# Mutating a nanobody against an anti-sigma factor antagonist

An aspartate, the only acidic residue of the binding site, sits on a helix of the target, an anti-sigma factor antagonist. The site spans that helix, a neighbouring strand and a short stretch of loop. All structures and binding effects described here were computed, not measured.

Target sequence: MAEQPAPREQLTATVTVHATVAHLHLSGELDMDTVPDVEAAVRTAFLGHPRIIIIEASALSFCDCAGLGALLRASRRITDTGGVFHLENPSPRLVRLAALTGTSAALGLAAPLSPPRQEPRVDAPAIGAGR

Starting nanobody: EVQLVESGGGLVQPGGSLRLSCAASGRAFDAPALGWFRQAPGKGRELVASISRTGRVTYYPDSVEGRFTISRDNAKRMVYLQMNSLRAEDTAVYYCAAGSRLLPISSFYYWGQGTQVTVSS

Predicted structure:
Amino acid sequence: MAEQPAPREQLTATVTVHATVAHLHLSGELDMDTVPDVEAAVRTAFLGHPRIIIIEASALSFCDCAGLGALLRASRRITDTGGVFHLENPSPRLVRLAALTGTSAALGLAAPLSPPRQEPRVDAPAIGAGR
Amino acid sequence: EVQLVESGGGLVQPGGSLRLSCAASGRAFDAPALGWFRQAPGKGRELVASISRTGRVTYYPDSVEGRFTISRDNAKRMVYLQMNSLRAEDTAVYYCAAGSRLLPISSFYYWGQGTQVTVSS
């Protein structure tokens, strides 16, 4: 009785690599049963020798603490090499889970993905700008 | 005994679509990874899509992302490559392959004979 159809809550992961950026598009549910699929996708991404890992989460319909753990391990792995981790388009529930567990910064959620533009200070003599 | 047989190649107009099929028998279908490669005349063989044994993890290079989709049917022991928005530079012989990882080419150890895809007006 071990044979069963693919579960409805399965996760799929699509990996693409361009230059030093690996993009992982996750779709479905990330939990204890599907963590191995995310780990396989991360291993695949690392075969491309990335400097940046981007996990696209707009189609990620569910993520529990086991799933959060997998995302954190991916973040640690790339940052241990001196690289950068980004989590894009996380659900509000995932953002809240990261905040409640104190892991927002490790997922790149503590600051915007685009750096804020800083205007030159008005009192500083600026090179070139004449203000 | 170990066989990978491609089909579905042919001539197609730019912007058109084509679906390649690969019938895999023996140990080839049970490999950790199945993939599609292509080789244009005078060029090296390059990976265009790969898929894990469960079908849950896929890989595409940037050159085909959004245009090509790999899939597998475990009941029929088939692997497919749906190619959309075809361009002249997609002209190549396409190979089905099986291997131990989704990339790189050195991890693939069973190969089909190839099927020609020609994108021309």

Numbering is sequential along each chain and follows no antibody scheme. In the starting model, the binder's Arg56 formed a salt bridge with that aspartate, the target's Asp37. CDR2 and the adjoining framework paired backbone to backbone with the target's strand at Ala13 and Val15, while CDR3 rested on the helix at Thr44 and Leu47.

## Y59I/L103I

Carrying Y59I/L103I, the nanobody was predicted to bind far more weakly than the starting design. Tyr59 in CDR2 had packed against the target's Val15, Thr16, Val17 and Thr44, bridging strand and helix, and Leu103 in CDR3 against Thr44 and Leu47. The mutant had no reliable pose, and neither isoleucine could be blamed alone.

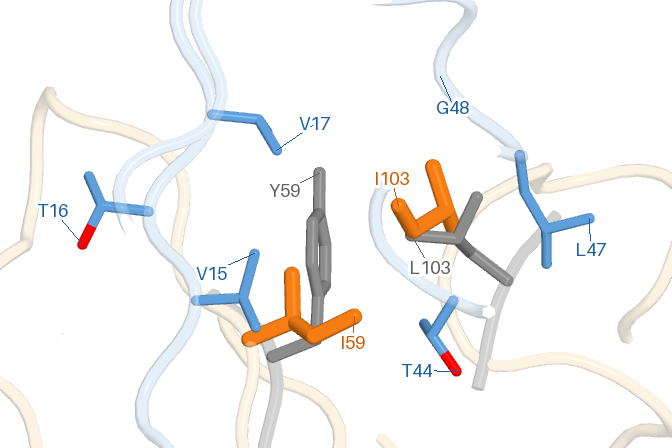
Y59I/L103I, with old side chains in gray, new ones in orange, and target residues including Val15, Thr44 and Leu47 in blue. Throughout, dashed lines are the polar contacts of just the one model drawn; the text goes by what most predictions agree on, which may be fewer bonds.

## P104L

Predicted binding deteriorated sharply after P104L. Pro104 in CDR3 had made no steady contact with the target, yet with leucine the complex could not be modelled with confidence. Proline restricts the backbone, so it may have been shaping the loop.

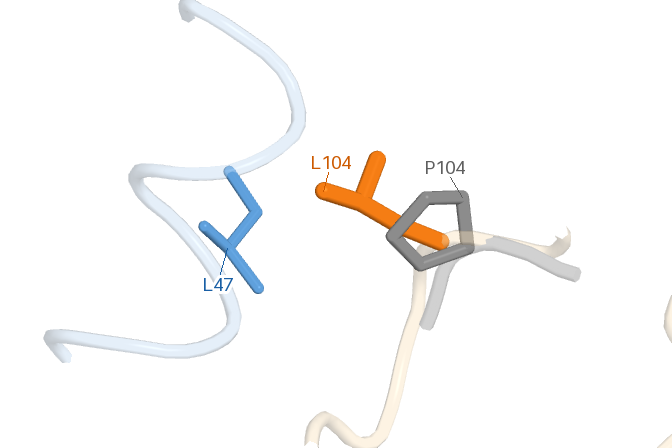
P104L beside the target's Leu47.

## L102S

Scoring L102S suggested poorer binding. Leu102 in CDR3 had leaned on the target's Thr44, which the small, polar serine only grazed. Threonine offers a methyl group for nonpolar packing, and leucine probably covered it better.

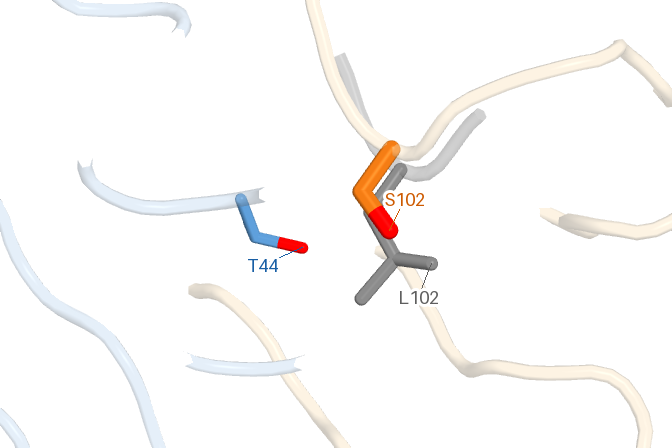
L102S beside the target's Thr44.

## T54S/R56Y

The T54S/R56Y form was predicted to perform worse than the starting design. In CDR2, Ser54 skimmed the target's Asp37 just as threonine had. Tyr56 kept arginine's packing and its hydrogen bonds to Gln10 and Ala13, but could not form the salt bridge with Asp37. That loss was a plausible cause, though neither mutation was tested alone.

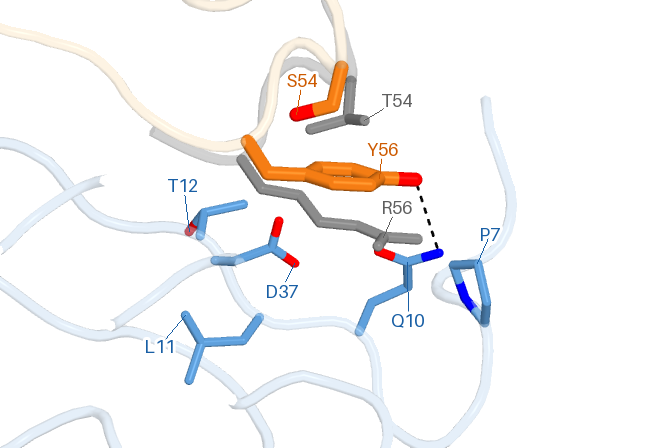
T54S/R56Y with the target's Gln10, Leu11 and Asp37.

## Y59I/L102K

Grafting Y59I/L102K onto the starting design greatly loosened its predicted grip. The binder gave up the ring lying between the target's strand and helix, and traded the leucine on Thr44 for a charged lysine. No dependable pose emerged to show which mattered more.

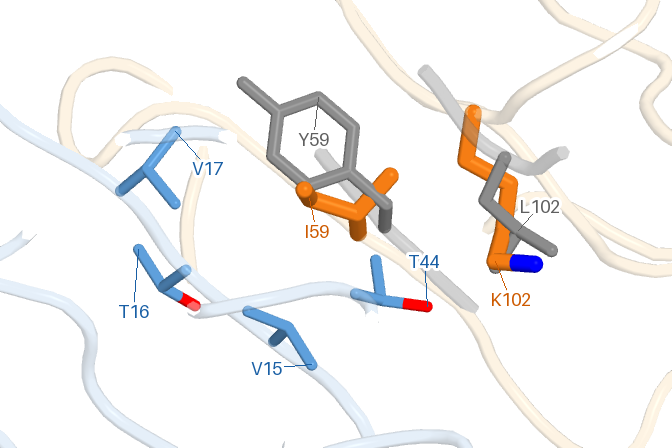
Y59I/L102K with the target's Val15, Val17 and Thr44.

## R101G

The R101G mutant's affinity was estimated to be close to that of the starting design. Arg101 in CDR3 had packed on the target's Leu47, whereas glycine made no lasting contact, and the binder's Leu102 also lost its packing on Thr44. The arginine apparently contributed little on balance, but the mutation was not kept.

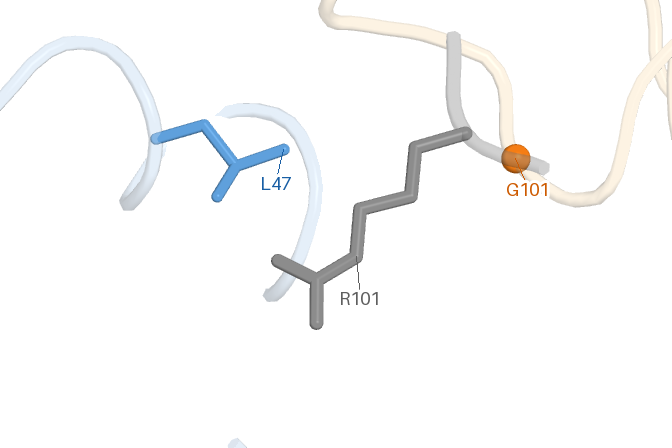
R101G near the target's Leu47.

## L102Y

With L102Y, the nanobody was probably a much weaker binder than the starting design. Leucine's contact with the target's Thr44 gave way to an uncertain pose. A rigid aromatic ring may have been too bulky for this spot against the helix.

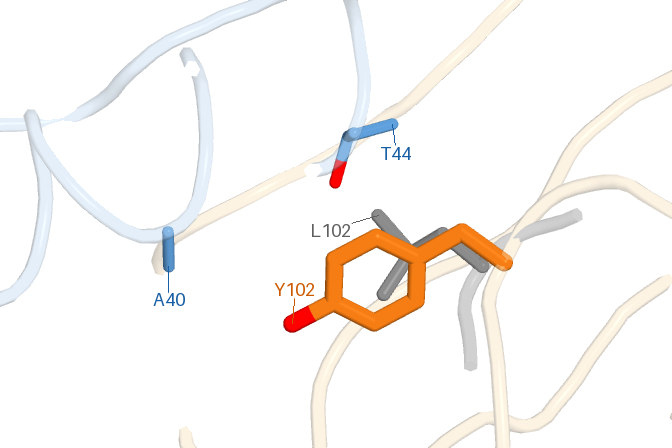
L102Y with the target's Ala40 and Thr44.

## L103N

Modelled binding declined after L103N. The binder's Leu103 had packed against the target's Thr44 and Leu47, but asparagine hardly reached either. Its short, polar side chain likely offered too little hydrocarbon surface for this patch.

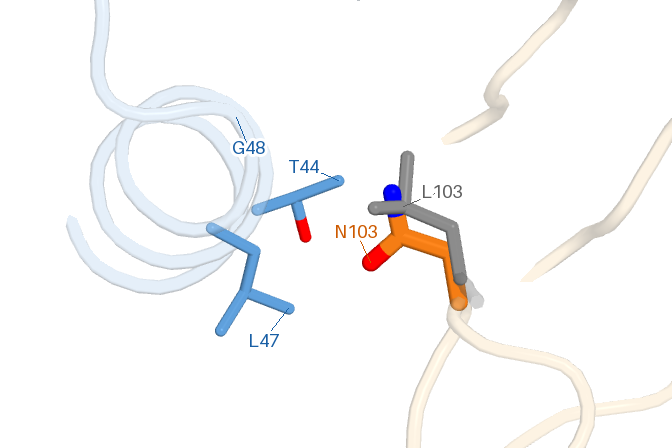
L103N with the target's Thr44, Leu47 and Gly48.

## T58W

The prediction for T58W pointed to far poorer binding. Thr58 in CDR2 had made backbone hydrogen bonds with the target's Ala13 and Val15, plus a hydrogen bond to Thr14. Tryptophan left no trustworthy pose, perhaps because its large double ring disturbed the strand pairing.

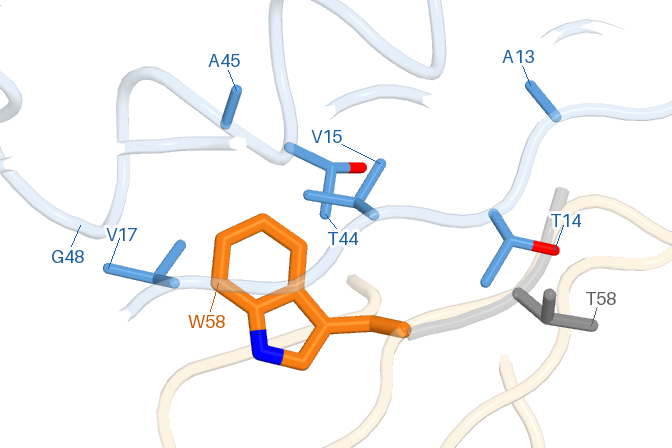
The T58W mutant laid onto the earlier design's pose, with the target's Ala13, Thr14 and Val15.

## T58M

Against the target, the T58M form was predicted to outperform the starting design, and it became the best design so far. Methionine preserved the backbone pairing with the target's Ala13 and Val15 but dropped the bond to Thr14. The binder's Tyr59 also lost its packing on Val17, and Arg101 its packing on Leu47. These contacts did not explain the gain, although an unbranched, flexible side chain may fit comfortably beside the strand.

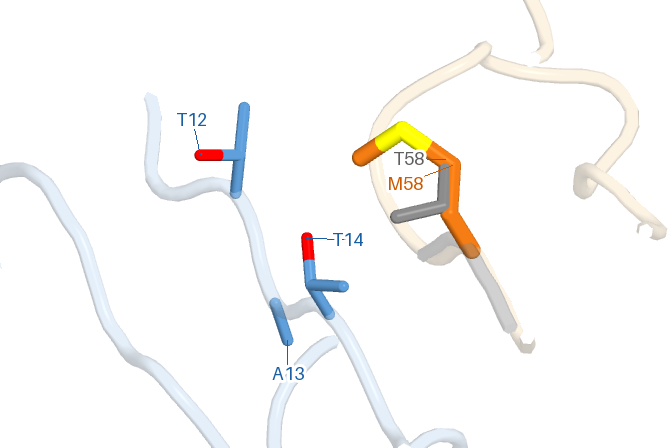
T58M with the target's Thr12, Ala13 and Thr14.

## V57L/L103E

Adding V57L/L103E to the T58M design markedly weakened its computed grip. In CDR2, Val57 had packed on the target's Asp37 and Ala41; leucine met Ala13, Ala40 and Ala41 instead. Glu103 kept Leu47 but lost Thr44. The binder's Arg56 gained packing on Thr12 and Tyr59 regained Val17, but Arg56 stopped packing on Asp37 and Leu102 on Thr44. Together, the mutations seemed to loosen the hold on the helix.

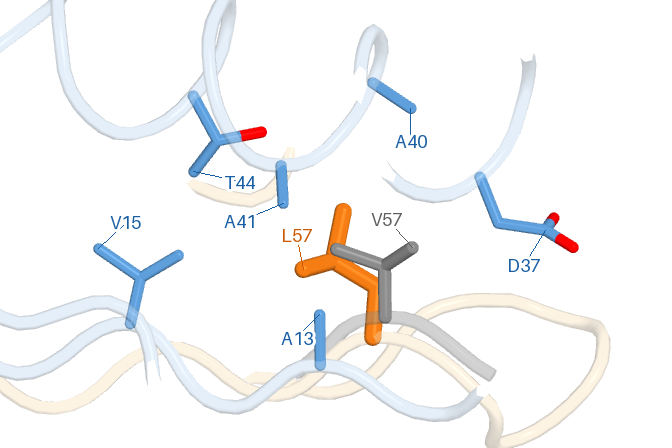
V57L with the target's Ala13, Asp37, Ala40 and Ala41.

## T54A/Y59R

The estimated affinity of T54A/Y59R fell far below that of the best design so far. The binder's Thr54 had only brushed the target's Asp37, while Tyr59 had packed on Val15 and Thr44. Putting a charge in that largely nonpolar space seemed the likelier problem, but the pose was too uncertain to tell.

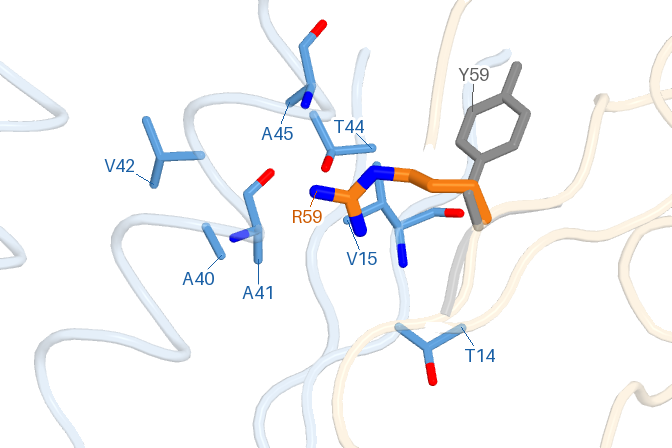
Y59R in the mutant laid onto the earlier design's pose, with the target's Val15, Ala41 and Thr44.

## L102N

Carrying L102N, the nanobody was expected to bind more weakly than the T58M design. Like serine, asparagine made only glancing contact with the target's Thr44, again suggesting that leucine's nonpolar bulk suited it better. The binder's Tyr59 recovered Val17, while Val57 lost its packing on Asp37.

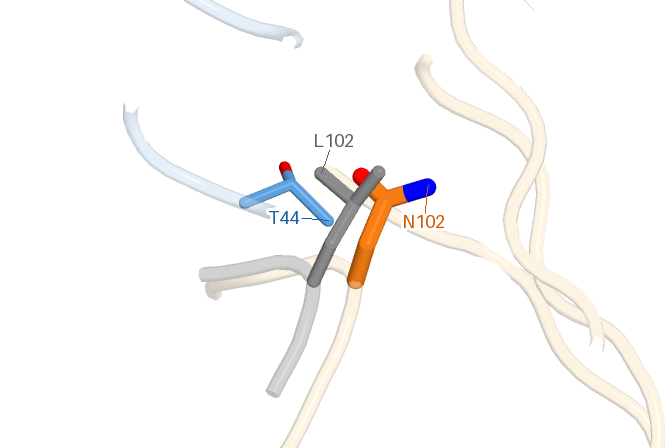
L102N beside the target's Thr44.

## Y59F/L103R

Predicted binding improved after Y59F/L103R, and both mutations joined T58M in the best design so far. The binder's Phe59, a tyrosine without the hydroxyl, kept the target's Val15 and Thr44 and added Val17. Arg103 packed on Thr44 and Leu47 as leucine had, and also hydrogen-bonded to the backbone of Thr44 and Ala45. Arginine's hydrocarbon stem can pack while its tip donates bonds to carbonyl oxygens. Either mutation, or both, could have produced the gain.

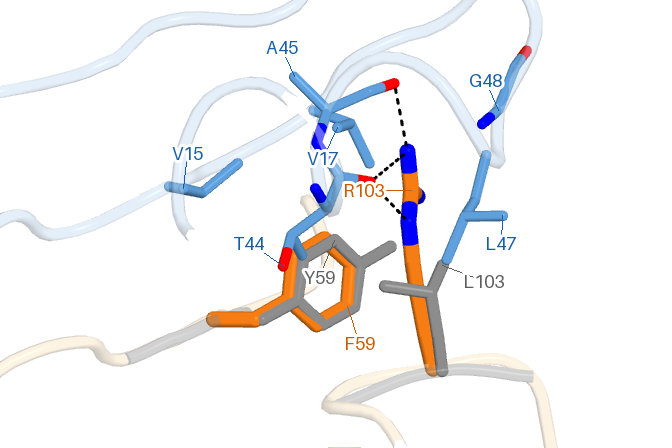
Y59F/L103R with the target's Val15, Val17, Thr44, Ala45 and Leu47.

## T54I/R103G

Scoring T54I/R103G suggested much poorer binding than for the best design so far. The binder's Ile54 lost threonine's faint contact with the target's Asp37. Gly103 surrendered arginine's hydrogen bonds and packing, scarcely touching Leu47, on which Pro104 now packed. Losing the arginine probably mattered more, though this was not isolated.

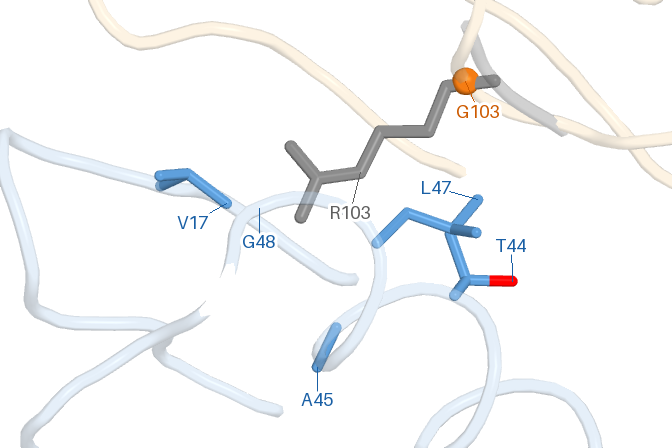
R103G with the target's Thr44, Ala45 and Leu47.

## R56S/V57R

In the predictions, R56S/V57R performed far worse than the best design so far. Serine could not replace Arg56's salt bridge to the target's Asp37, and a long, charged side chain took over from the compact valine on Asp37 and Ala41. No convincing pose was found, so moving the arginine one place along evidently did not preserve its role.

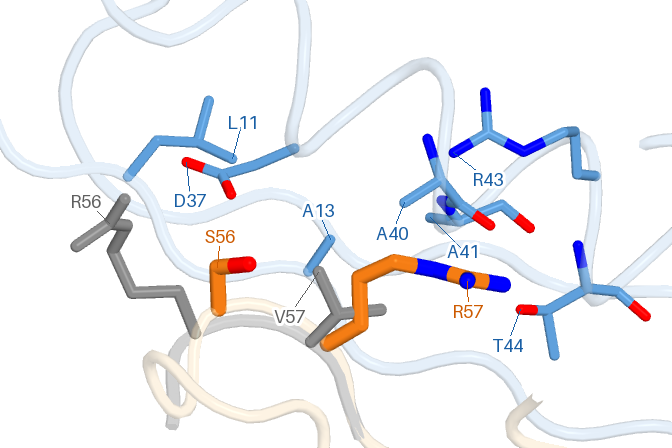
The R56S/V57R mutant laid onto the earlier design's pose, with the target's Ala13, Asp37 and Ala41.

## R101Y

Grafting R101Y onto the best design so far tightened its predicted grip, and the mutation was carried forward. The binder's Arg101 had by now been only grazing the target's Leu47; tyrosine packed on Arg43 instead, while Arg103 lost its bond to Ala45. Aromatic rings pair well with arginine's flat, charged tip. Since glycine had earlier brought no predicted gain, the ring probably contributed more than the removal of a positive charge.

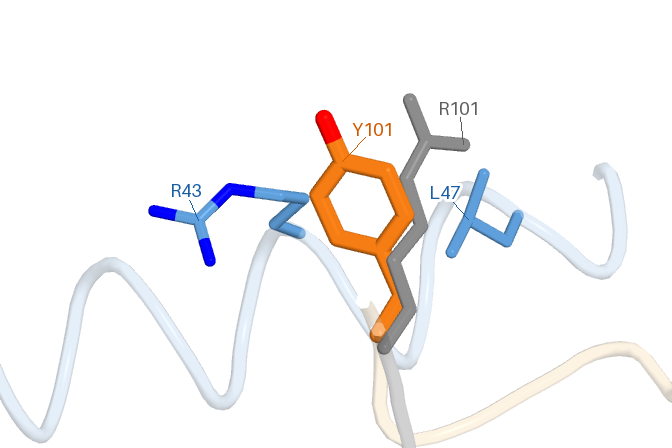
R101Y with the target's Arg43 and Leu47.

## P104K

The P104K mutant's affinity was estimated to be far lower than that of the best design so far. Lysine and proline alike just skimmed the target's Leu47, and the binder's Arg103 even regained its bond to Ala45. The contacts did not account for the drop, which, as with P104L, hinted at a structural role for proline.

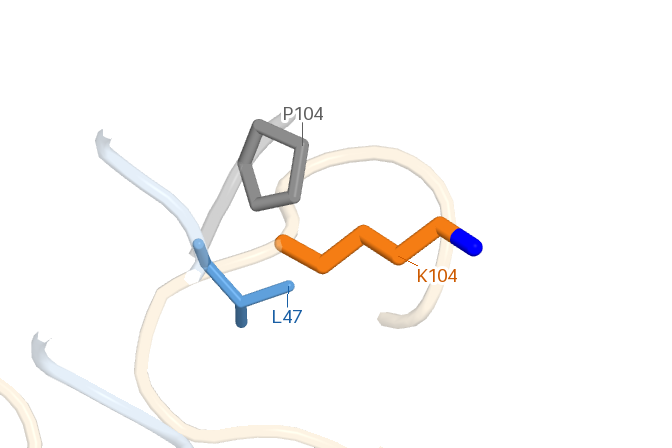
P104K beside the target's Leu47.

## What this target wants

The best design overall carried T58M/Y59F/R101Y/L103R. It had a confidently modelled interface and was predicted to bind far better than the starting nanobody.

Final nanobody: EVQLVESGGGLVQPGGSLRLSCAASGRAFDAPALGWFRQAPGKGRELVASISRTGRVMFYPDSVEGRFTISRDNAKRMVYLQMNSLRAEDTAVYYCAAGSYLRPISSFYYWGQGTQVTVSS

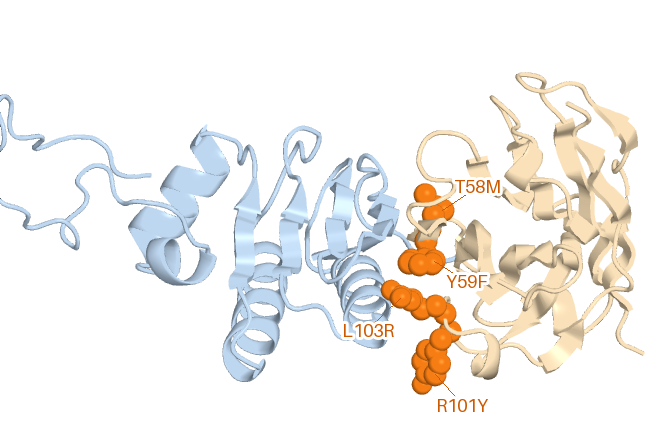
The final complex, with the target in pale blue, the binder in pale orange and the side chains that differ from the start as orange spheres.

Along the target's strand, the predictions favored backbone pairing through binder positions 56, 58, 60 and 62, with methionine preferred to threonine at 58. Framework residues Tyr60, Asp62 and Glu65, never mutated, covered the target's Thr14, Thr16 and His18. The best design also kept Arg56 opposite the target's Asp37, a compact valine at 57, and an aromatic ring at 59 between Val15, Val17 and Thr44.

Along the helix, the predictions favored tyrosine at binder position 101 against the target's Arg43, leucine at 102 on Thr44, and at 103 a side chain able to pack on Thr44 and Leu47, with arginine also bonding to the backbone.

They disfavored tryptophan at binder position 58, serine, asparagine or tyrosine at 102, asparagine at 103, and either tested replacement of Pro104. Mutants lacking Arg56, Val57 or the ring at 59 also fared worse, though always with a second mutation present.